# A nanobody against a Bacillaceae NADPH-dependent FMN reductase

Target, NADPH-dependent FMN reductase from Bacillaceae: MKIAVISGTLVGSKPAVLAIQAVERLKQKNIEVVYINFKDYEFEFCDGRSIEEYNKDTKDLICLLEDVQGFIISTSILHGLIPGILKNFFEVMPMSIFRNKIFGYIASAGNEKHYLAIEYSLKPLASYLNAISLPKYVLSLSSDFNKSGEIINEGIVTEIEELVNNIIHTASNISA

Starting nanobody (VHH), 112 residues: EVQLVESGGGLVQAGGSLRLSCVASGISFSHLLNAWYRQPPGNERDWVATIHLKVTVKADSVKGRFTVSRDNAKNTLYLQMNSLEPEDTATYYCWDSQYDIWGQGTLVTVSS

Predicted structure:
């Protein structure tokens, strides 16, 4: 079983901190992990060209993701919505990468009401891609971190562990 | 060929400090997700700390005592271990996510 963990933003370090917690929980369960941080990639905007015409970074992502069973998407919430780069990622990647795959979500937000970006943006988008969203997700707030960017609310770590267990269980039942 | 070689293990008294090194050959660490794990005698491997770019994350058991760092010019991953306790006795392993490769390990023994 292979699970992708995506730090799906160019803004802030908190989504990467949360994503790495998920990576290490997956590794502790002997799951093969593909870790992707959008800060390592230069994406081109979706403009209707064929996949072969995109840059190397875009094509490398397609190769890395084509055989994963699930995605944990860790992102920031910007102006109440998902970051533009994350939306563009879903526009550029072939739909076949996501079809029948399990999506789990982690969001770093400034406001409790930012769960709406998950429920009204990410989950509907995943449904359109024929992906399966886990119903429970992790929403972290600025108060869950100290000034050094470390997690100080251990409840968030517990929620990430639960999310990891849920994606493993759900992906195992679909692969069988 | 990609290889990871750990060093710097040894015997140290409780309360002491030790620095582990992991030198990579055949790859460059600069943009990779790399971690330290440890295996206490008779137990499973436990996660210690992870670094990617400038972001570091640590297990709760080592928080405030251990620091992971990377020197890209030397292609070397470090683990600085302070305030060592007997429970830190383990073989310490370096890991690379891109190749899913482990080093041979270096033994750390903390005496009371």
């Amino acid at each position: 079983m292979k699970i992708a963990v995506i730090s799906g933003t160019l803004v802030g370090s908190k989504p990467a901190v949360l994503a790495i917690q998920a990576v290490e929980r997956l590794k502790q369960k002997n799951i093969e992990v593909v870790y992707i941080n959008f800060k390592d990639y230069e994406f081109e905007f979706c403009d209707g060209r064929s996949i072969e015409e995109y840059n190397k970074d875009t094509k490398d992502l397609i190769c890395l993701l084509e055989d994963v069973q699930g995605f944990i998407i860790s992102t920031s919430i910007l102006h109440g919505l998902i970051p533009g780069i994350l939306k563009n990622f879903f526009e550029v990647m072939p739909m076949s990468i996501f079809r029948n795959k399990i999506f789990g979500y982690i969001a770093s937000a400034g406001n409790e009401k930012h769960y709406l970006a998950i429920e009204y943006s990410l989950k509907p988008l995943a449904s359109y891609l024929n992906a399966i969203s886990l119903p429970k997700y992790v929403l972290s707030l600025s108060s869950d971190f100290n000034k050094s960017g470390e997690i100080i609310n251990e409840g968030i770590v517990t929620e990430i562990e639960e999310l990891v267990n849920n994606i493993i269980h759900t992906a195992s039942n679909i692969s069988a | 060929e990609v290889q990871l070689v750990e060093s710097g293990g040894g015997l140290v008294q409780a309360g002491g400090s030790l620095r582990l090194s992991c030198v990579a050959s055949g790859i460059s660490f600069s943009h990779l997700l790399n971690a330290w794990y440890r295996q206490p005698p008779g137990n499973e491997r436990d996660w210690v700390a992870t670094i990617h770019l400038k972001v570091t994350v640590k297990a709760d058991s080592v928080k405030g005592r251990f620091t992971v760092s990377r020197d890209n010019a030397k292609n070397t991953l470090y683990l600085q271990m302070n305030s060592l306790e007997p429970e830190d006795t383990a073989t310490y392993y370096c890991w690379d996510s891109q190749y899913d490769i482990w080093g041979q390990g270096t033994l750390v023994t903390v005496s009371s």

The site centers on a target helix carrying Ala16, Val17, Ile20, Gln21, Glu24 and Lys27, alongside a strand bearing Tyr35 and Asn37, with Asp40 just beyond. Numbering is sequential along each chain and follows no antibody scheme. All structures and effects on binding described here are computed, and none has been confirmed by experiment.

The starting nanobody covers the helix with Thr50, Val55 and Val57 of CDR2 and with framework Tyr37 and Trp47. Its Leu33 and His52 rest on target Tyr35, its His31 and His52 hydrogen-bond to target Asp40, and its Trp95 and Asp100 meet target Lys27. Every replacement is in the nanobody, and each mutant is made from the running best and compared with it.

1. Taken as a pair, H31R/A35H appears to disfavor binding strongly in the prediction. In CDR1, His31 hydrogen-bonds to target Asp40, while Ala35 only grazes target Glu24. The mutant cannot be placed with confidence, so there are no new contacts to read. Arginine might seem a good partner for aspartate, but both new side chains are larger and either could crowd the interface. The starting design remains the running best.

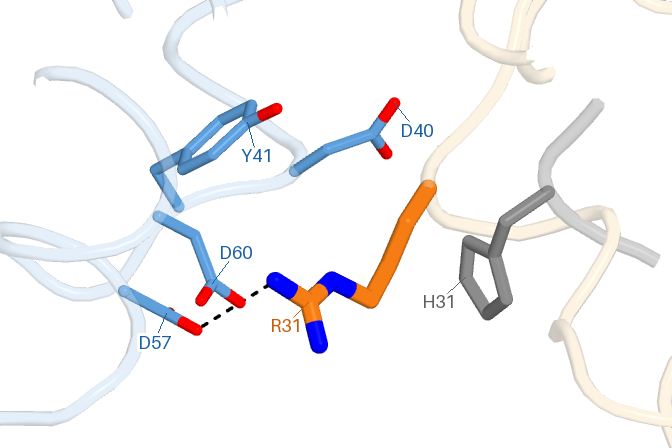
H31R near target Asp40, Tyr41, Asp57 and Asp60, with the old side chain gray, the new one orange and the target's residues blue. In every panel, a dashed line is a polar contact in that particular model; the discussion ignores those that don't recur across predictions.

2. If L33Y/H52D/S97Y is introduced, the predicted verdict for binding is improvement. Where Leu33 reached only target Tyr35, Tyr33 also lies against target Ile20 and Val23 and hydrogen-bonds to Glu24. In CDR3, Ser97 had no stable contact, whereas Tyr97 rests on target Tyr35 and bonds to its backbone. Asp52 gives up the histidine's bond to target Asp40, now an uncomfortably close like charge, but bonds to target Tyr35 and Asn37.

Nearby, the binder's Tyr37, Leu53 and Val55 pick up target Lys27, Lys39 and Ser13, respectively. The His31 and Thr50 hydrogen bonds and the Asp100 salt bridge are lost. Broader packing probably outweighs these losses, though no single replacement can take the credit. All three are carried forward.

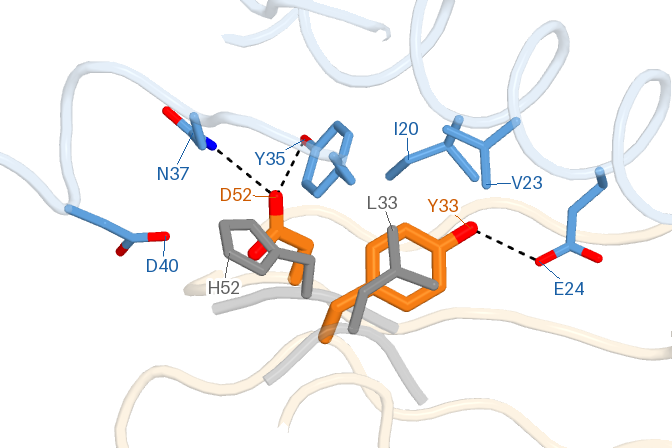
H52D and L33Y with target Ile20, Val23, Glu24, Tyr35, Asn37 and Asp40.

3. Y33T/D52Y/Y97L is predicted to be very unfavorable for binding. No reliable pose emerges. Threonine is presumably too short to span target Ile20, Val23 and Tyr35 as Tyr33 does, and a leucine side chain cannot reproduce the hydrogen bonding of Tyr97. A bulky ring also takes over the spot where Asp52 bonds to the target strand. Any of these could be responsible.

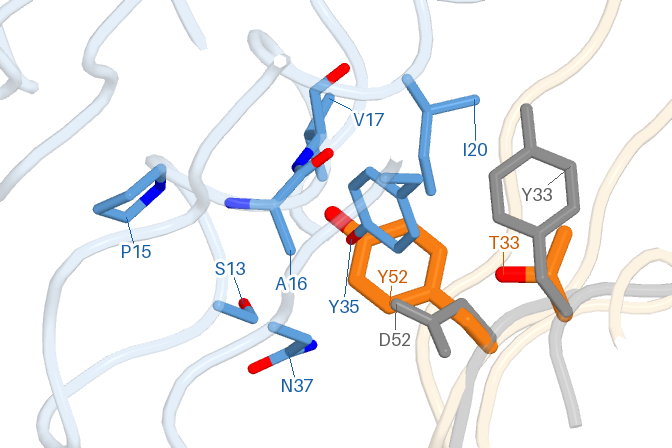
D52Y and Y33T laid onto the earlier design's pose, with target Ser13, Pro15, Ala16, Val17, Ile20, Tyr35 and Asn37.

4. Modelled as a set, Y33W/D52E/L53F appears to disfavor binding heavily. Again the placement is uncertain. The replacements look conservative, yet each enlarges a residue already in contact: Tyr33 between the target's helix and strand, Asp52 at target Tyr35 and Asn37, and Leu53 against target Lys39. There may be too little room for all that added bulk.

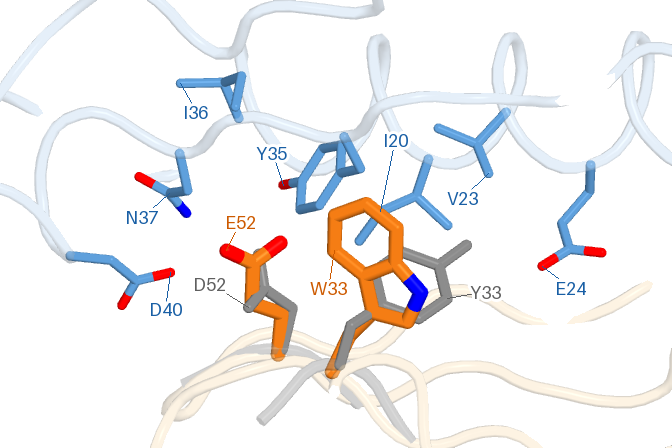
D52E and Y33W laid onto the earlier design's pose, with target Ile20, Val23, Glu24, Tyr35, Ile36, Asn37 and Asp40.

5. With Y33R/L53I/Y97K, the computed verdict for binding is severe impairment. The mutant finds no dependable binding mode. Both tyrosines flanking target Tyr35 become flexible cations, and the residue on target Lys39 becomes beta-branched. Arg33 could in principle pair with target Glu24, but it is probably a poor substitute for a ring on the hydrophobic Ile20 and Val23.

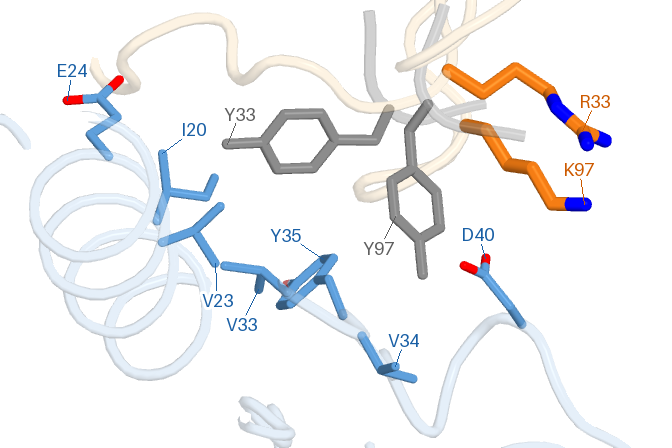
Y33R and Y97K with target Ile20, Val23, Glu24, Val33, Val34, Tyr35 and Asp40.

6. Y33K/Y97H is expected to be strongly unfavorable for binding. Here too the model settles on no convincing complex. Histidine retains a ring and a hydrogen-bond donor where Tyr97 met target Tyr35, whereas lysine brings a charge to the largely nonpolar patch under Tyr33. That makes Lys33 the likelier culprit, although this mutant cannot separate the two.

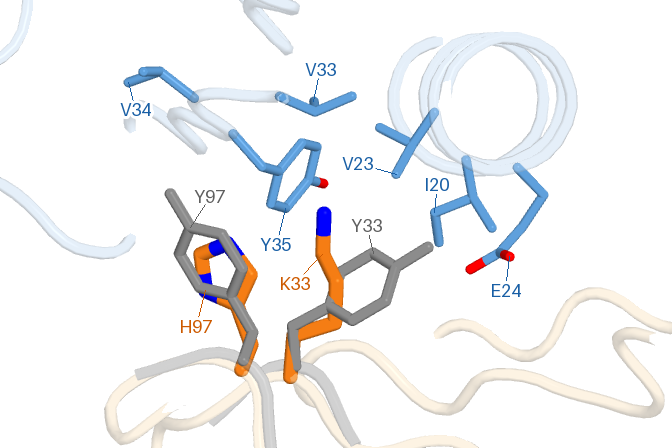
Y33K and Y97H laid onto the earlier design's pose, with target Ile20, Val23, Glu24, Val33, Val34 and Tyr35.

7. Taken on its own, K58Y appears to weaken predicted binding greatly. In the running best, Lys58 of CDR2 forms a salt bridge with Glu150 on a target loop. Tyr58 loses it and merely brushes target Gln21, while the binder's Leu32 comes to rest on target Asp40. Losing the charge pair plausibly contributes, at least in this background, and Lys58 stays.

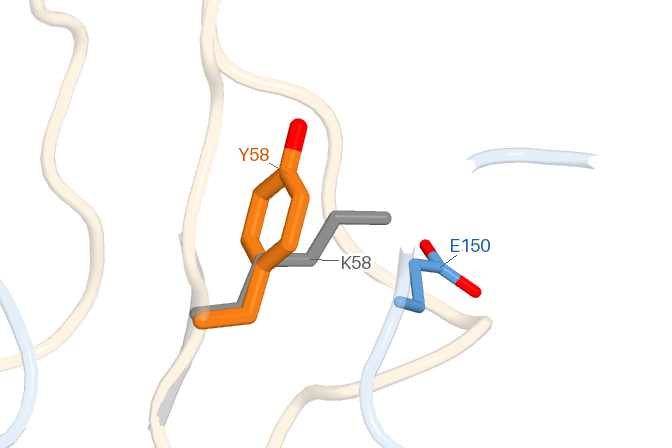
K58Y beside target Glu150.

8. If L53H is introduced, binding is predicted to improve. Leu53 in CDR2 touched only target Lys39. His53 keeps that contact, and also lies against target Asp40 and hydrogen-bonds to it, although the binder's Tyr37 stops packing on target Glu24. A polar ring likely suits this charged edge better than a plain hydrocarbon, and it gives Asp40 a partner close to the binder's own Asp52. This becomes the running best.

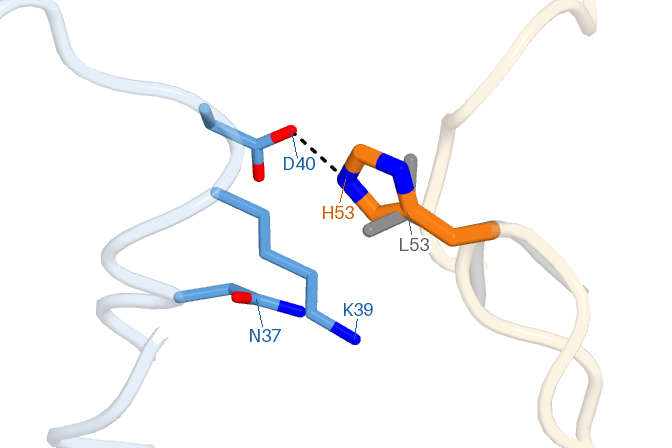
L53H with target Asn37, Lys39 and Asp40.

9. Y33F is unfavorable for predicted binding. Phe33 covers target Ile20, Val23 and Tyr35 just as the tyrosine does, but has no hydroxyl to offer target Glu24. This is a clean comparison: only the hydrogen bond disappears, so it very likely adds something that the ring alone cannot supply. Tyr33 is retained.

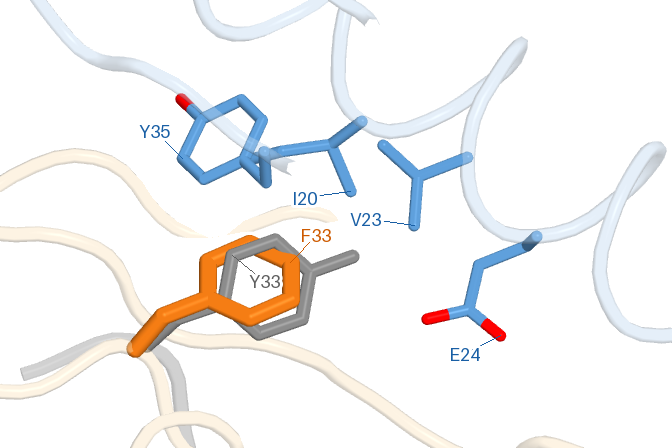
Y33F with target Ile20, Val23, Glu24 and Tyr35.

10. Together, T56I/V57I appears to disfavor binding sharply in the model. Position 56 in CDR2 makes no lasting contact with either side chain. Val57 sits on target Val17, Ile20 and Gln21, and Ile57 loses Gln21. Farther off, the binder's Tyr33 leaves target Val23 and its Trp95 leaves target Lys27, which bonds to framework Tyr37 instead. These distant changes suggest a shift of the whole nanobody, perhaps levered by the extra methyl group at 57, though Ile56 may contribute.

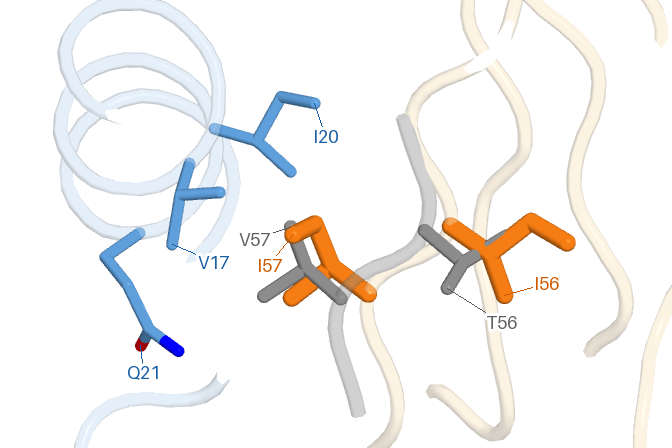
V57I and T56I with target Val17, Ile20 and Gln21.

11. For Y33M/V55H/W95Y, the predicted verdict is a large impairment of binding. Met33 keeps target Val23 and Tyr35 but loses Ile20 and the bond to Glu24. His55 keeps target Ser13 and Ala16 but loses Val17. Tyr95 still lies on target Lys27 and adds a hydrogen bond to it.

The binder's Tyr97 moves toward target Val23, Glu24 and Lys27, abandoning its bond to the Tyr35 backbone, while binder Tyr37 and His53 lose their packing on target Lys27 and Lys39. The new polar contacts apparently cannot make up for the lost ones and the poorer cover of the helix.

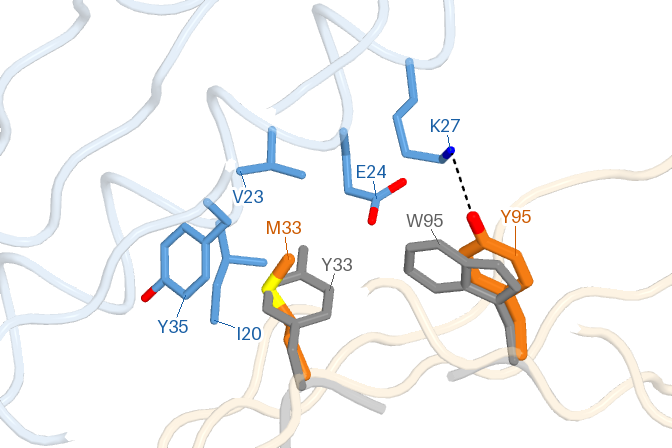
Y33M and W95Y with target Ile20, Val23, Glu24, Lys27 and Tyr35.

12. Q98K is computed to be favorable for binding. Neither glutamine nor lysine at this CDR3 position contacts the target consistently, so the contacts do not explain the gain. An effect on loop shape or overall charge is possible but speculative. Lys98 joins the running best.

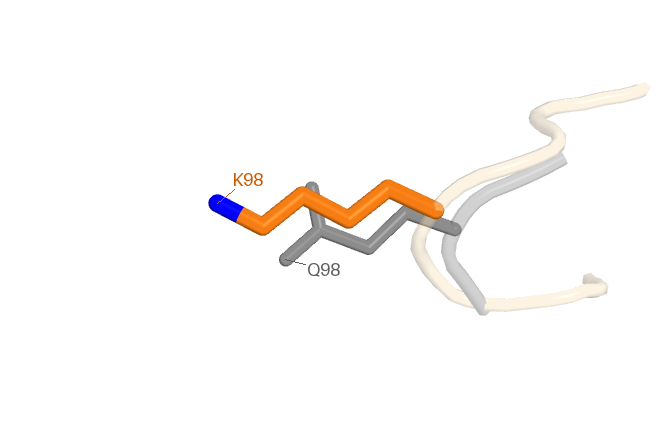
Q98K, with no target residue close enough to be drawn.

13. Taken jointly, L32G/Y99H appears to favor binding in the prediction. Neither position holds a stable contact before or after. They lie in CDR1 and CDR3, close to Tyr33 and Tyr97, and might help the loops present those rings, but the contacts offer no evidence for that. Both replacements are carried forward.

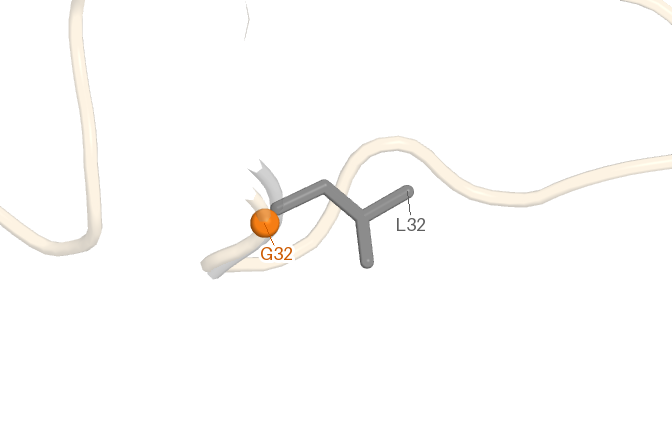
L32G, with no target residue near enough to show.

14. If H31D/D52S/V57I is introduced, the expected result is a steep loss of binding. The pose is no longer trustworthy. His31 only skims target Asp40, but an aspartate there would bring another negative charge close to it. Ser52 removes a like charge, yet may be too short to bond to target Tyr35 and Asn37 as Asp52 does. Ile57, on the target helix, also featured in mutant 10, though neither mutant isolates it.

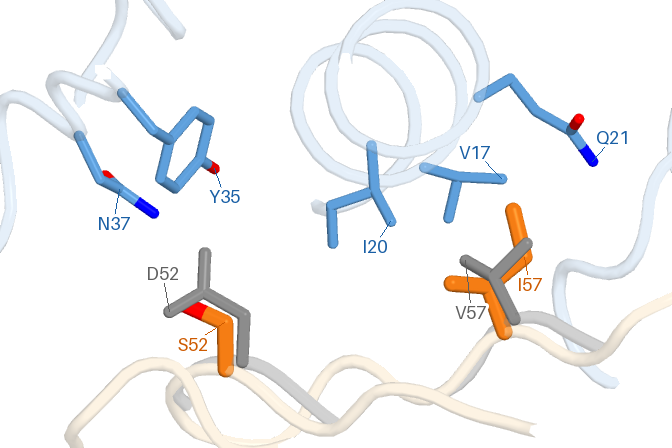
V57I and D52S with target Val17, Ile20, Gln21, Tyr35 and Asn37.

15. S30G/H31N/K58Y is roughly neutral for predicted binding. Position 30 stays clear of the target, and Asn31 drops the histidine's marginal contact with target Asp40. Tyr58 again forfeits the salt bridge and makes only glancing contact with target Gln21 and Glu150. Since K58Y alone was so costly in mutant 7, the value of that bridge seems to depend on context. The CDR1 replacements or those adopted in between may compensate, but the contacts do not show how. The running best is unchanged.

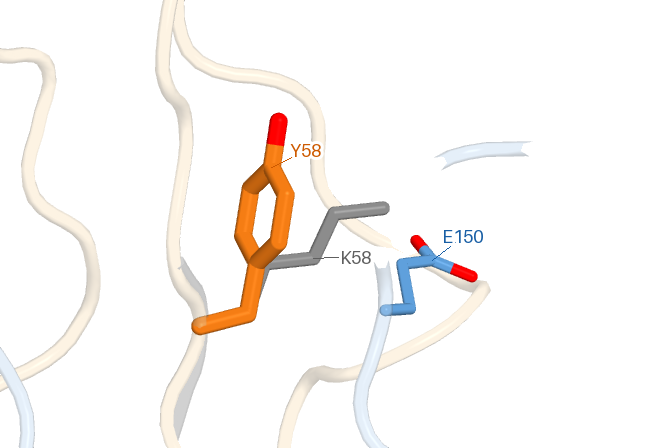
K58Y next to target Glu150.

16. In combination, Y33F/Y97H appears to disfavor binding as modelled. Phe33 again keeps its packing and loses the bond to target Glu24. The binder's Thr50 now bonds to that glutamate, while its Tyr37 stops packing on it. His97 reproduces both the packing on target Tyr35 and the bond to its backbone. The decline resembles that of Y33F alone, which suggests that histidine is tolerated at 97 and supports Lys33 as the main problem in mutant 6.

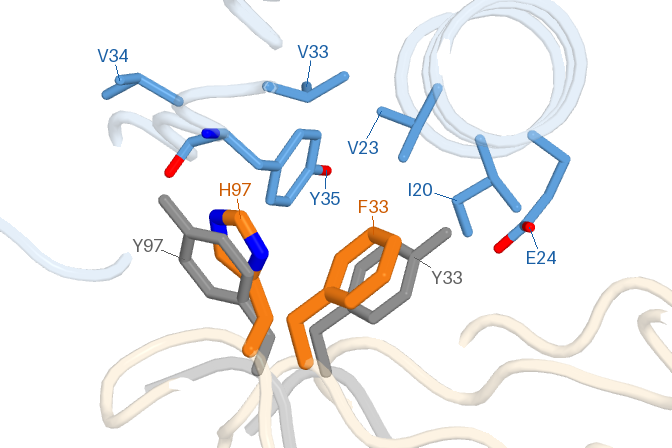
Y33F and Y97H with target Ile20, Val23, Glu24, Val33, Val34 and Tyr35.

The best design overall is mutant 13, which carries L32G/L33Y/H52D/L53H/S97Y/Q98K/Y99H relative to the start. It is predicted to bind far better than the starting nanobody, and its interface is modelled with confidence.

Final sequence: EVQLVESGGGLVQAGGSLRLSCVASGISFSHGYNAWYRQPPGNERDWVATIDHKVTVKADSVKGRFTVSRDNAKNTLYLQMNSLEPEDTATYYCWDYKHDIWGQGTLVTVSS

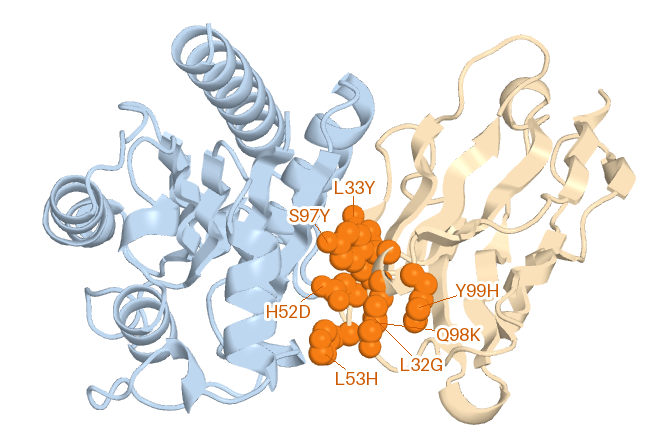
The whole final complex, with the target pale blue, the binder pale orange and the side chains that differ from the start as orange spheres.

For this target, the predictions favor a binder that spans helix and strand. The clearest preference is for tyrosine at binder position 33, with its ring on target Ile20, Val23 and Tyr35 and its hydroxyl on Glu24. Position 97 seems to want a ring that can also bond to the target Tyr35 backbone. At the polar edge, the favored pairing is a compact Asp52 for target Tyr35 and Asn37, with His53 for target Lys39 and Asp40.

Along the helix, the favored design keeps small hydrophobic valines at 55 and 57, with Thr50 on target Ile20 and the aromatic Tyr37, Trp47 and Trp95 around target Glu24 and Lys27. Its Lys58 pairs with target Glu150, a contact whose worth varies with background, and its Lys63 bonds to the backbone of target Ile151. Gly32, Lys98 and His99 come with predicted gains but no stable contacts.

The predictions argue against removing the hydroxyl at 33. They also discourage putting a charged side chain there, adding bulk at 52, 55 or 57, and placing a nonaromatic residue in place of Tyr97, though these warnings rest on mutants with several replacements at once.